A methionine on one of the target's helices, flanked by an aspartate and a nearby phenylalanine, offers a greasy foothold in a site otherwise rich in loops and charges. The target is an RlpA-like protein with a double-psi beta-barrel domain, and the binder is a 63-residue helical miniprotein.

Target: MNVLATSFADPADVAAFKRCKAKGKSDMACFKVGDNGIGKWGHNTAQEHTPMCALPRDVWKKAGKKGGDKVRVWRDNRSVVGILGDTMPLTANIKNGAGIDLNPAFAKALGFKPPFLTPVNWEWYTDVN

Starting binder: MLERLERILDVFFERRRSSRGIRQWRELFGEPESEEELYELIYRELRADYGDELERIEREVDA

Predicted structure:
């Protein structure tokens, strides 16, 4: 699959959400200024060391995949295996052209610095030898 | 319409504990012209993904 990659679970957004919650505000109010980093299946997608991605709802449903399933992302001479940790809207409803979101760990491993909107290749990854 | 939609979303976010920030939704949806359009698009995606939960919330809000 060749798609445009962008970032999610950015540290600045997570920090802003935490500061807002510390003031006693509602989740709705704090989602206006930040992001809690928690994906559809409960993963902390903002964690520092595990590459995680998000894929459009139609993409992972058609493949019969879910949170925790492995995804390989590669470009040039870098290849990284991570896990599906969150969902994106249906492909038809995404208007900025993104086809995959990469968390900070995934982006760092691929050599990308947020913000980005850049081509990558990806595939479902199976530990088969 | 907007007020009801915001109420539903407010309850959903408090119960779900996981969601993207409003800024990220806005970026993905291509900068909708109004807040009403943005929240409608968010609602539609959440309804398609968490329909059973949102149906329960809608009944509570409408009761």
């Amino acid at each position: 699959m060749n798609v445009l990659a962008t970032s999610f679970a950015d540290p600045a957004d997570v920090a802003a959400f935490k500061r807002c919650k510390a003031k006693g505000k509602s989740d709705m109010a704090c989602f206006k200024v930040g992001d809690n980093g928690i994906g559809k299946w409960g993963h902390n997608t903002a964690q520092e060391h595990t590459p995680m991605c998000a894929l459009p709802r139609d993409v992972w449903k058609k493949a019969g995949k879910k949170g925790g399933d492995k995804v390989r992302v590669w470009r040039d001479n870098r290849s990284v295996v991570g896990i599906l940790g969150d969902t994106m809207p249906l492909t038809a409803n995404i208007k900025n052209g993104a086809g995959i979101d990469l968390n900070p760990a995934f982006a760092k491993a691929l050599g990308f610095k947020p913000p980005f909107l850049t081509p990558v290749n990806w595939e479902w990854y199976t530990d088969v030898n | 319409m907007l007020e009801r939609l915001e109420r539903i979303l407010d309850v959903f976010f408090e119960r779900r504990r996981s969601s993207r920030g409003i800024r990220q939704w806005r970026e993905l949806f291509g900068e909708p012209e109004s807040e009403e359009e943005l929240y409608e698009l968010i609602y539609r995606e959440l309804r398609a993904d968490y329909g059973d939960e949102l149906e329960r919330i809608e009944r509570e809000v409408d009761a």

All structures here are predicted, and every verdict on binding is computed from them rather than measured. Each design edits the template, meaning the best binder so far.

## Design 1: E14→D

Q: Binder E14, in helix 1, sits near the like charge of target D27. Is predicted binding lost with E14→D?

A: No, it's preserved. The shorter side chain only grazes D27 but is still negative, so probably little changes. The template stays.

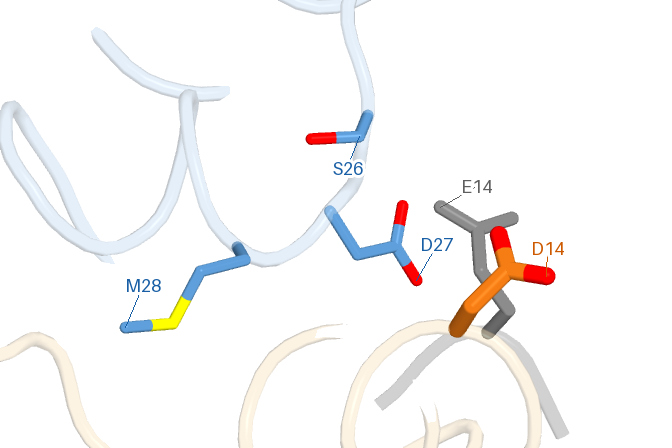
E14→D near target S26, D27 and M28, with the old side chain gray, the new one orange and target residues blue. Only one of the repeated predictions is pictured each time, with dashes for its possible hydrogen bonds; the text goes by what most predictions agree on, which may be fewer bonds.

## Design 2: L9→F/Y50→F

Q: Binder L9, in helix 1, rests on that methionine, target M28, while loop residue Y50 brushes target K40. Does L9→F/Y50→F make the modelled binder stickier?

A: No, about equally sticky. Both phenylalanines repeat the old contacts, and new hydrogen bonds elsewhere bring no evident benefit. Neither edit is kept.

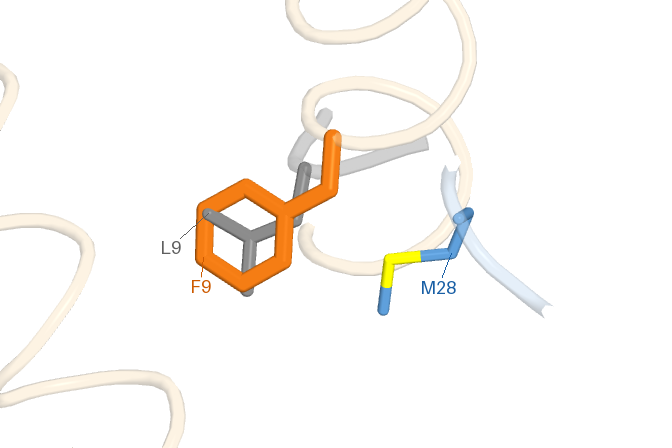
L9→F beside target M28.

## Design 3: Y39→H

Q: Binder Y39, in helix 3, also leans on target M28. In what direction, if any, would Y39→H move predicted binding?

A: Downward. Histidine finds no stable contact, and its smaller, more polar ring may suit this spot poorly. Y39 stays.

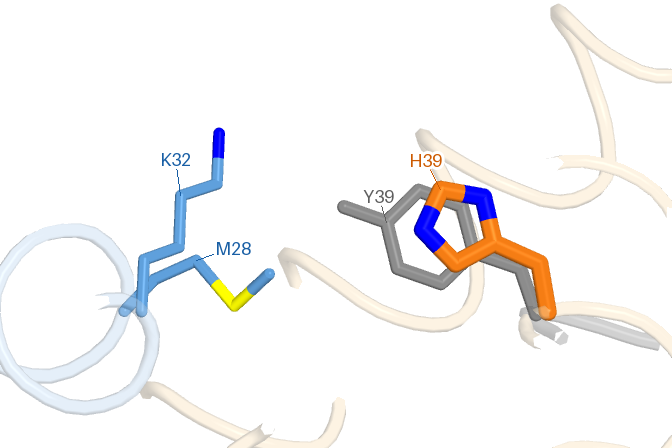
Y39→H with target M28 and K32.

## Design 4: I22→Y

Q: Binder I22, in helix 2, lies against target F31 and K32 and shares a backbone hydrogen bond with F31. What happens to predicted binding with I22→Y?

A: Nothing really. Tyrosine makes the same contacts, suggesting there is room for a ring but no reward. The template keeps I22.

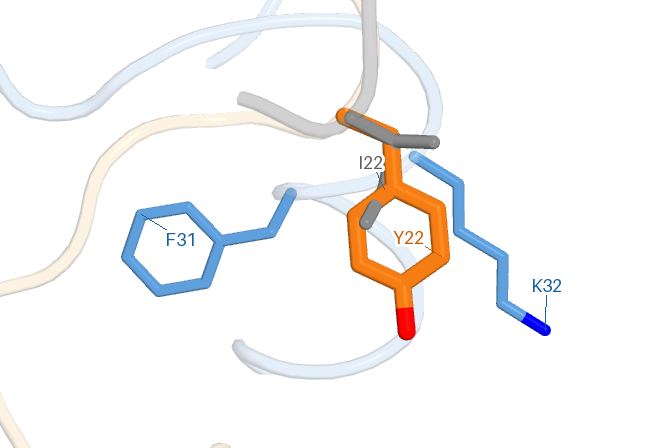
I22→Y against target F31 and K32.

## Design 5: W25→F/Y39→K

Q: Binder W25, in helix 2, touches target P89, and binder Y39 touches target M28. How does W25→F/Y39→K affect computed affinity?

A: Affinity decreases, and the binder cannot be placed reliably. Shrinking one ring and swapping another for a charge may cost hydrophobic packing, though either edit could be responsible. Both are dropped.

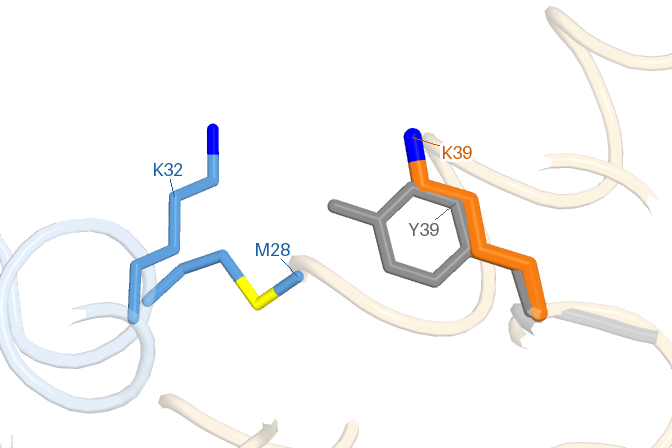
Y39→K with target M28 and K32.

## Design 6: D10→E/E14→R

Q: In helix 1, binder D10 contacts target M28 and binder E14 sits near target D27. Is predicted binding lost with D10→E/E14→R?

A: No, it's gained, and this becomes the template. E10 still contacts M28, while R14 only skims D27. Reversing the charge may relieve repulsion that E14→D would have retained, but the longer E10 could also contribute.

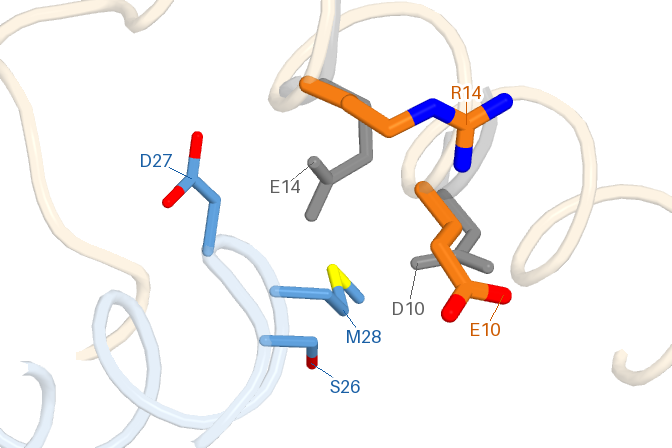
D10→E/E14→R beside target S26, D27 and M28.

## Design 7: R20→W/F29→V

Q: Binder loop residue R20 forms salt bridges with target D86 and D101 and hydrogen-bonds to the T87 backbone. Binder F29, in helix 2, covers target P89 and N93. Does R20→W/F29→V make the modelled binder stickier?

A: No, far less sticky, with no trustworthy pose. Tryptophan cannot form those salt bridges and valine has less reach, so both may hurt. The template stands.

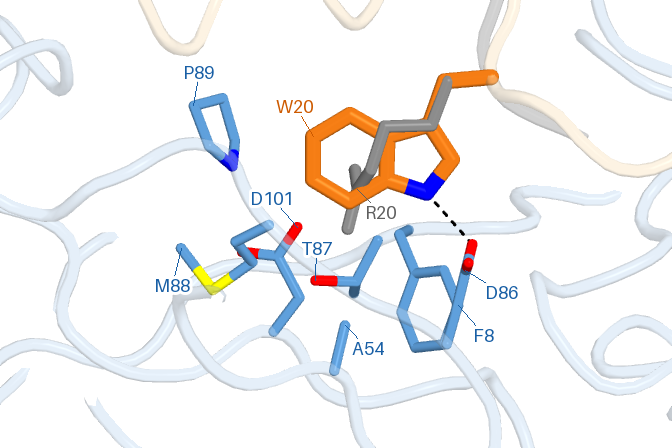
R20→W among target F8, D86, T87 and D101.

## Design 8: S19→P

Q: Binder loop residue S19 lightly touches target F31, D35, N36 and I38. Which way, if any, would S19→P move predicted binding?

A: Downward. Proline just grazes D35, and binder R17 loses its backbone hydrogen bond to target N36. The rigid ring may distort the loop as it sits in this template. S19 stays.

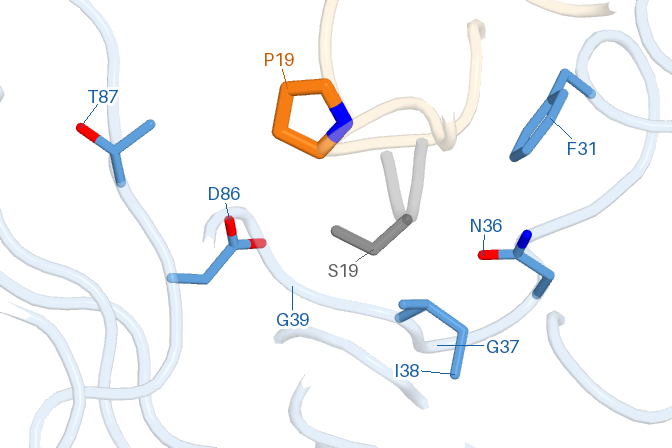
S19→P near target F31, N36 and I38.

## Design 9: A48→P

Q: Binder A48, in helix 3, sits against target R57. What happens to predicted binding with A48→P?

A: It gets weaker, so A48 stays. Proline scarcely reaches target R57 and L90, and distant contacts rearrange, with binder I22 losing its packing on target F31. Proline disrupts helical hydrogen bonding, which may shift the whole binder.

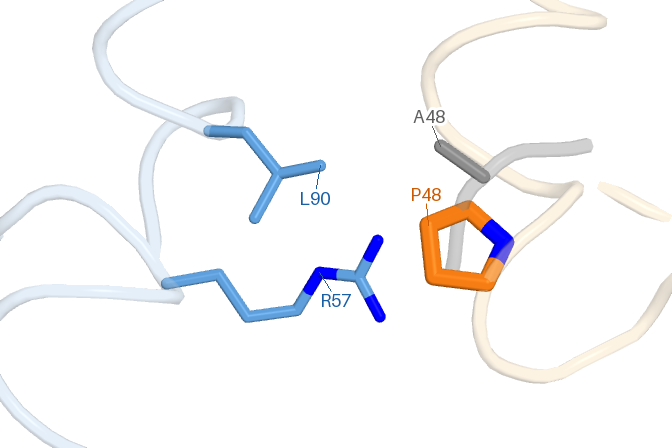
A48→P near target R57 and L90, with the old binder laid onto the new pose.

## Design 10: R17→G

Q: Binder loop residue R17 has a salt bridge to target D27 and a backbone hydrogen bond to target N36. What is the effect of R17→G on computed affinity?

A: Affinity increases, giving a new template. Glycine itself makes only glancing contacts, but binder E6, R14 and S18 now pack against target M28, D27 and F31, respectively. Added flexibility may let the loop settle, outweighing the lost salt bridge.

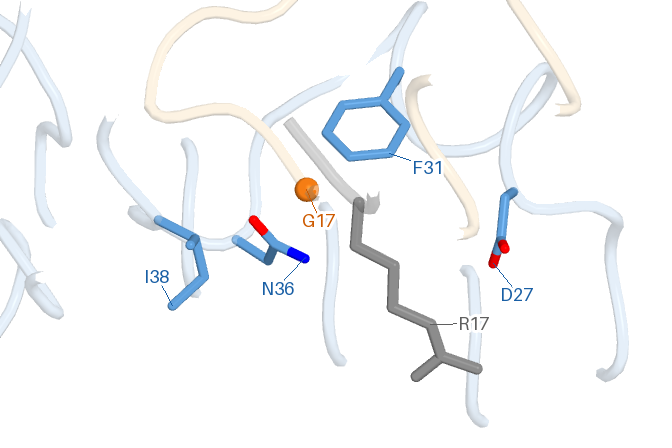
R17→G with target D27, F31, N36 and I38.

## Design 11: E40→R

Q: Binder E40, in helix 3, has no consistent target contact. Is predicted binding lost with E40→R?

A: No, it's preserved. Arginine makes no lasting contact either, which probably explains the tie, although helix 2 loses some packing on target P89 and N93. The edit is set aside.

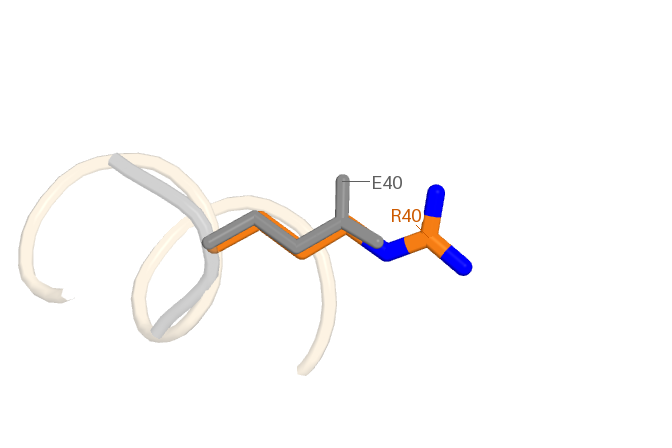
E40→R, with no target residue close enough to draw.

## Design 12: Q24→A/F29→R

Q: In helix 2, binder Q24 hydrogen-bonds to target D13 and the S7 backbone, while binder F29 covers target P89 and N93. Does Q24→A/F29→R make the modelled binder stickier?

A: No, less sticky. Alanine loses Q24's bonds, and arginine hydrogen-bonds to the N93 backbone but leaves P89. Either loss could matter, and neither edit is kept.

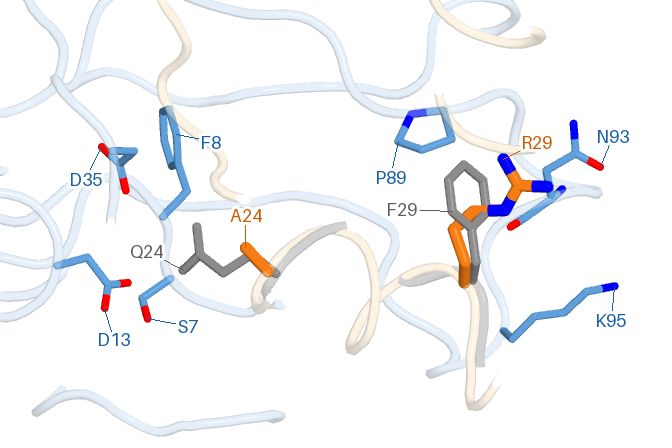
Q24→A/F29→R with target S7, D13, P89 and N93.

## Design 13: R20→W/I22→F

Q: Binder R20 bridges target D86 and D101, and binder I22 nestles against target M28, F31 and K32. In what direction, if any, would R20→W/I22→F move predicted binding?

A: Sharply downward, so the template holds. W20 packs against target F8, M88 and P89 and hydrogen-bonds to D101, but the salt bridges vanish. F22 keeps the old contacts, and tyrosine was tolerated there, making the missing arginine the likelier cause.

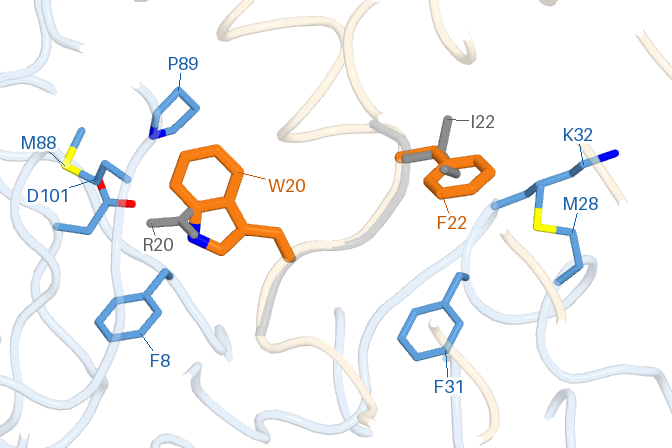
R20→W/I22→F with target F8, F31, M88 and D101.

## Design 14: S19→P/F29→L

Q: Binder S19 now lies against target F8 and G37, hydrogen-bonding to D86 and the backbones of A9 and I38. Binder F29 still covers target P89 and N93. What happens to predicted binding with S19→P/F29→L?

A: It improves, and both edits enter the template. P19 fits against target F8, G37, I38, G39 and D86, keeping the A9 bond, while L29 holds P89. Proline failed in design 8, so perhaps the loop, seated differently since R17→G, now accommodates it. The leucine could also account for the gain.

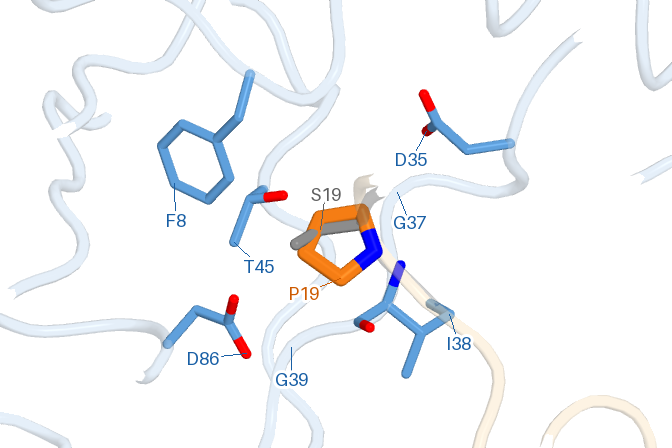
S19→P among target F8, G37, I38, G39 and D86.

## Design 15: G17→V/A48→D

Q: Binder G17 skims target F31, N36 and I38, and binder A48 now just brushes target R57. How does G17→V/A48→D affect computed affinity?

A: Affinity decreases greatly, even though V17 packs on I38 and D48 forms a salt bridge with R57. Helix 1 loses contacts with target D27, M28 and K40. Valine may restrict the loop, or aspartate may unsettle helix 3. Both are discarded.

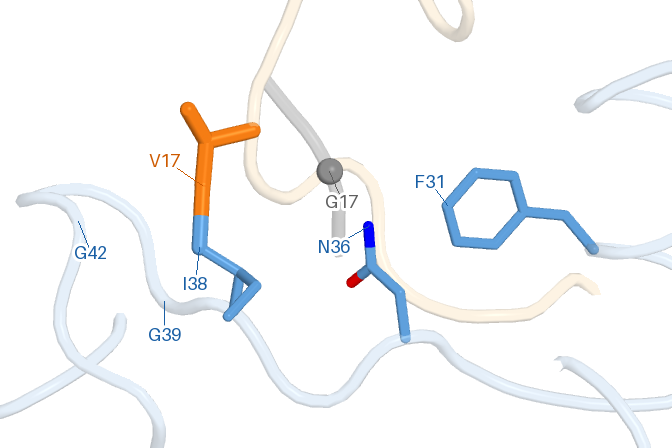
G17→V near target F31, N36 and I38.

## Design 16: R20→E

Q: Binder R20 rests on target F8 and retains its bonds to D86, D101 and T87. Is predicted binding lost with R20→E?

A: Yes, it declines steeply, and no convincing pose emerges. A negative charge would probably repel the aspartates that arginine attracts. This lone edit supports the suspicion that losing R20 also hurt the tryptophan designs. R20 stays.

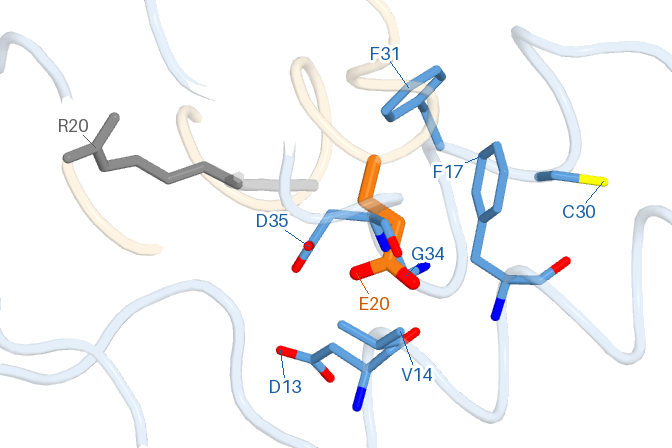
R20→E laid onto the earlier design's pose, with target D13, F31 and D35.

## Design 17: Y39→F

Q: Binder Y39 still leans on target M28. Does Y39→F make the modelled binder stickier?

A: No, about equally sticky, so Y39 remains. Phenylalanine leaves M28 and only grazes target K32, so losing M28 cannot by itself explain histidine's poorer showing. A large hydrophobic ring may be what counts.

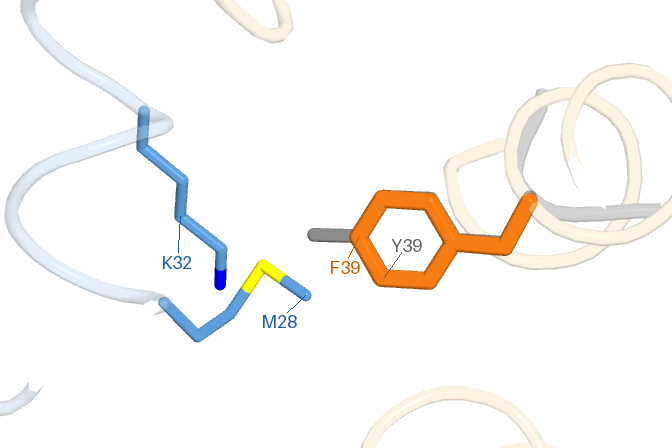
Y39→F with target M28 and K32.

## Design 18: D49→L

Q: Binder D49, in helix 3, packs against target R57 and forms a salt bridge with it. Which way, if any, would D49→L move predicted binding?

A: Upward, and the edit is kept. Leucine lies against both R57 and target W60. Covering arginine's hydrocarbon stem and the tryptophan ring seems worth more than the salt bridge, especially as binder E45 still pairs with R57.

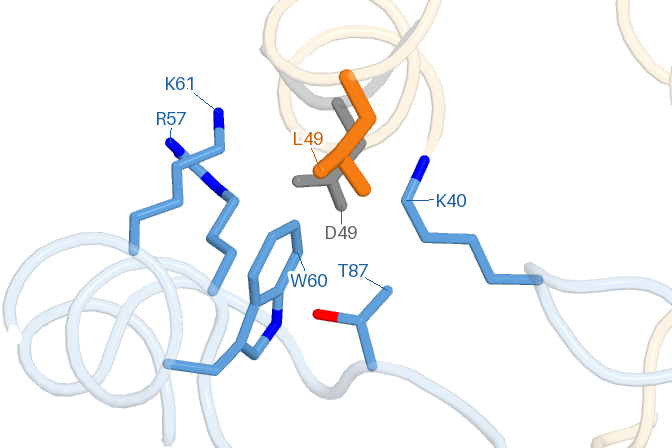
D49→L beside target R57 and W60.

## What this target wants

The best design overall carries D10→E/E14→R/R17→G/S19→P/F29→L/D49→L. Its interface is confidently modelled, and it is predicted to bind far better than the start.

Final binder: MLERLERILEVFFRRRGSPRGIRQWRELLGEPESEEELYELIYRELRALYGDELERIEREVDA

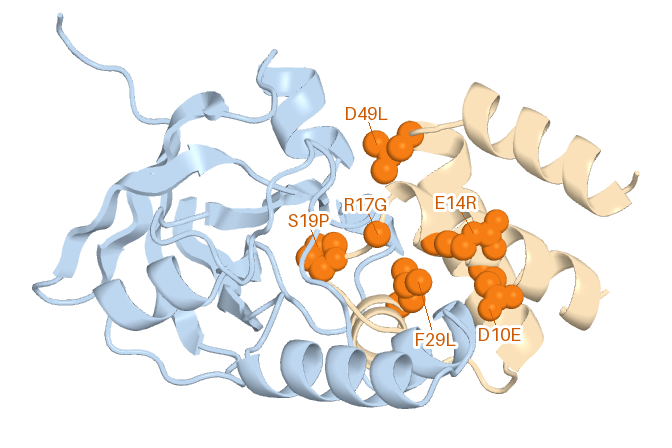
The final complex, with the target pale blue, the binder pale orange and side chains that differ from the start as orange spheres.

Above all, the predictions favor arginine at binder position 20, paired with target D86 and D101. Every design without it fares far worse. In the same loop they favor glycine at 17, with proline at 19 succeeding only alongside G17 and L29.

Around target M28 and F31, they favor hydrophobic side chains: isoleucine or tyrosine at binder 22, and tyrosine or phenylalanine, rather than histidine, at 39. Binder E10 and R14 work as a pair beside target S26, D27 and M28. Target P89 appears to suit a nonpolar partner at binder 29, and target R57 and W60 suit leucine at binder 49, with binder E45 supplying the countercharge.

The predictions argue against proline at binder 48, and against judging an edit by its salt bridges alone: R17→G and D49→L each give one up and come out ahead.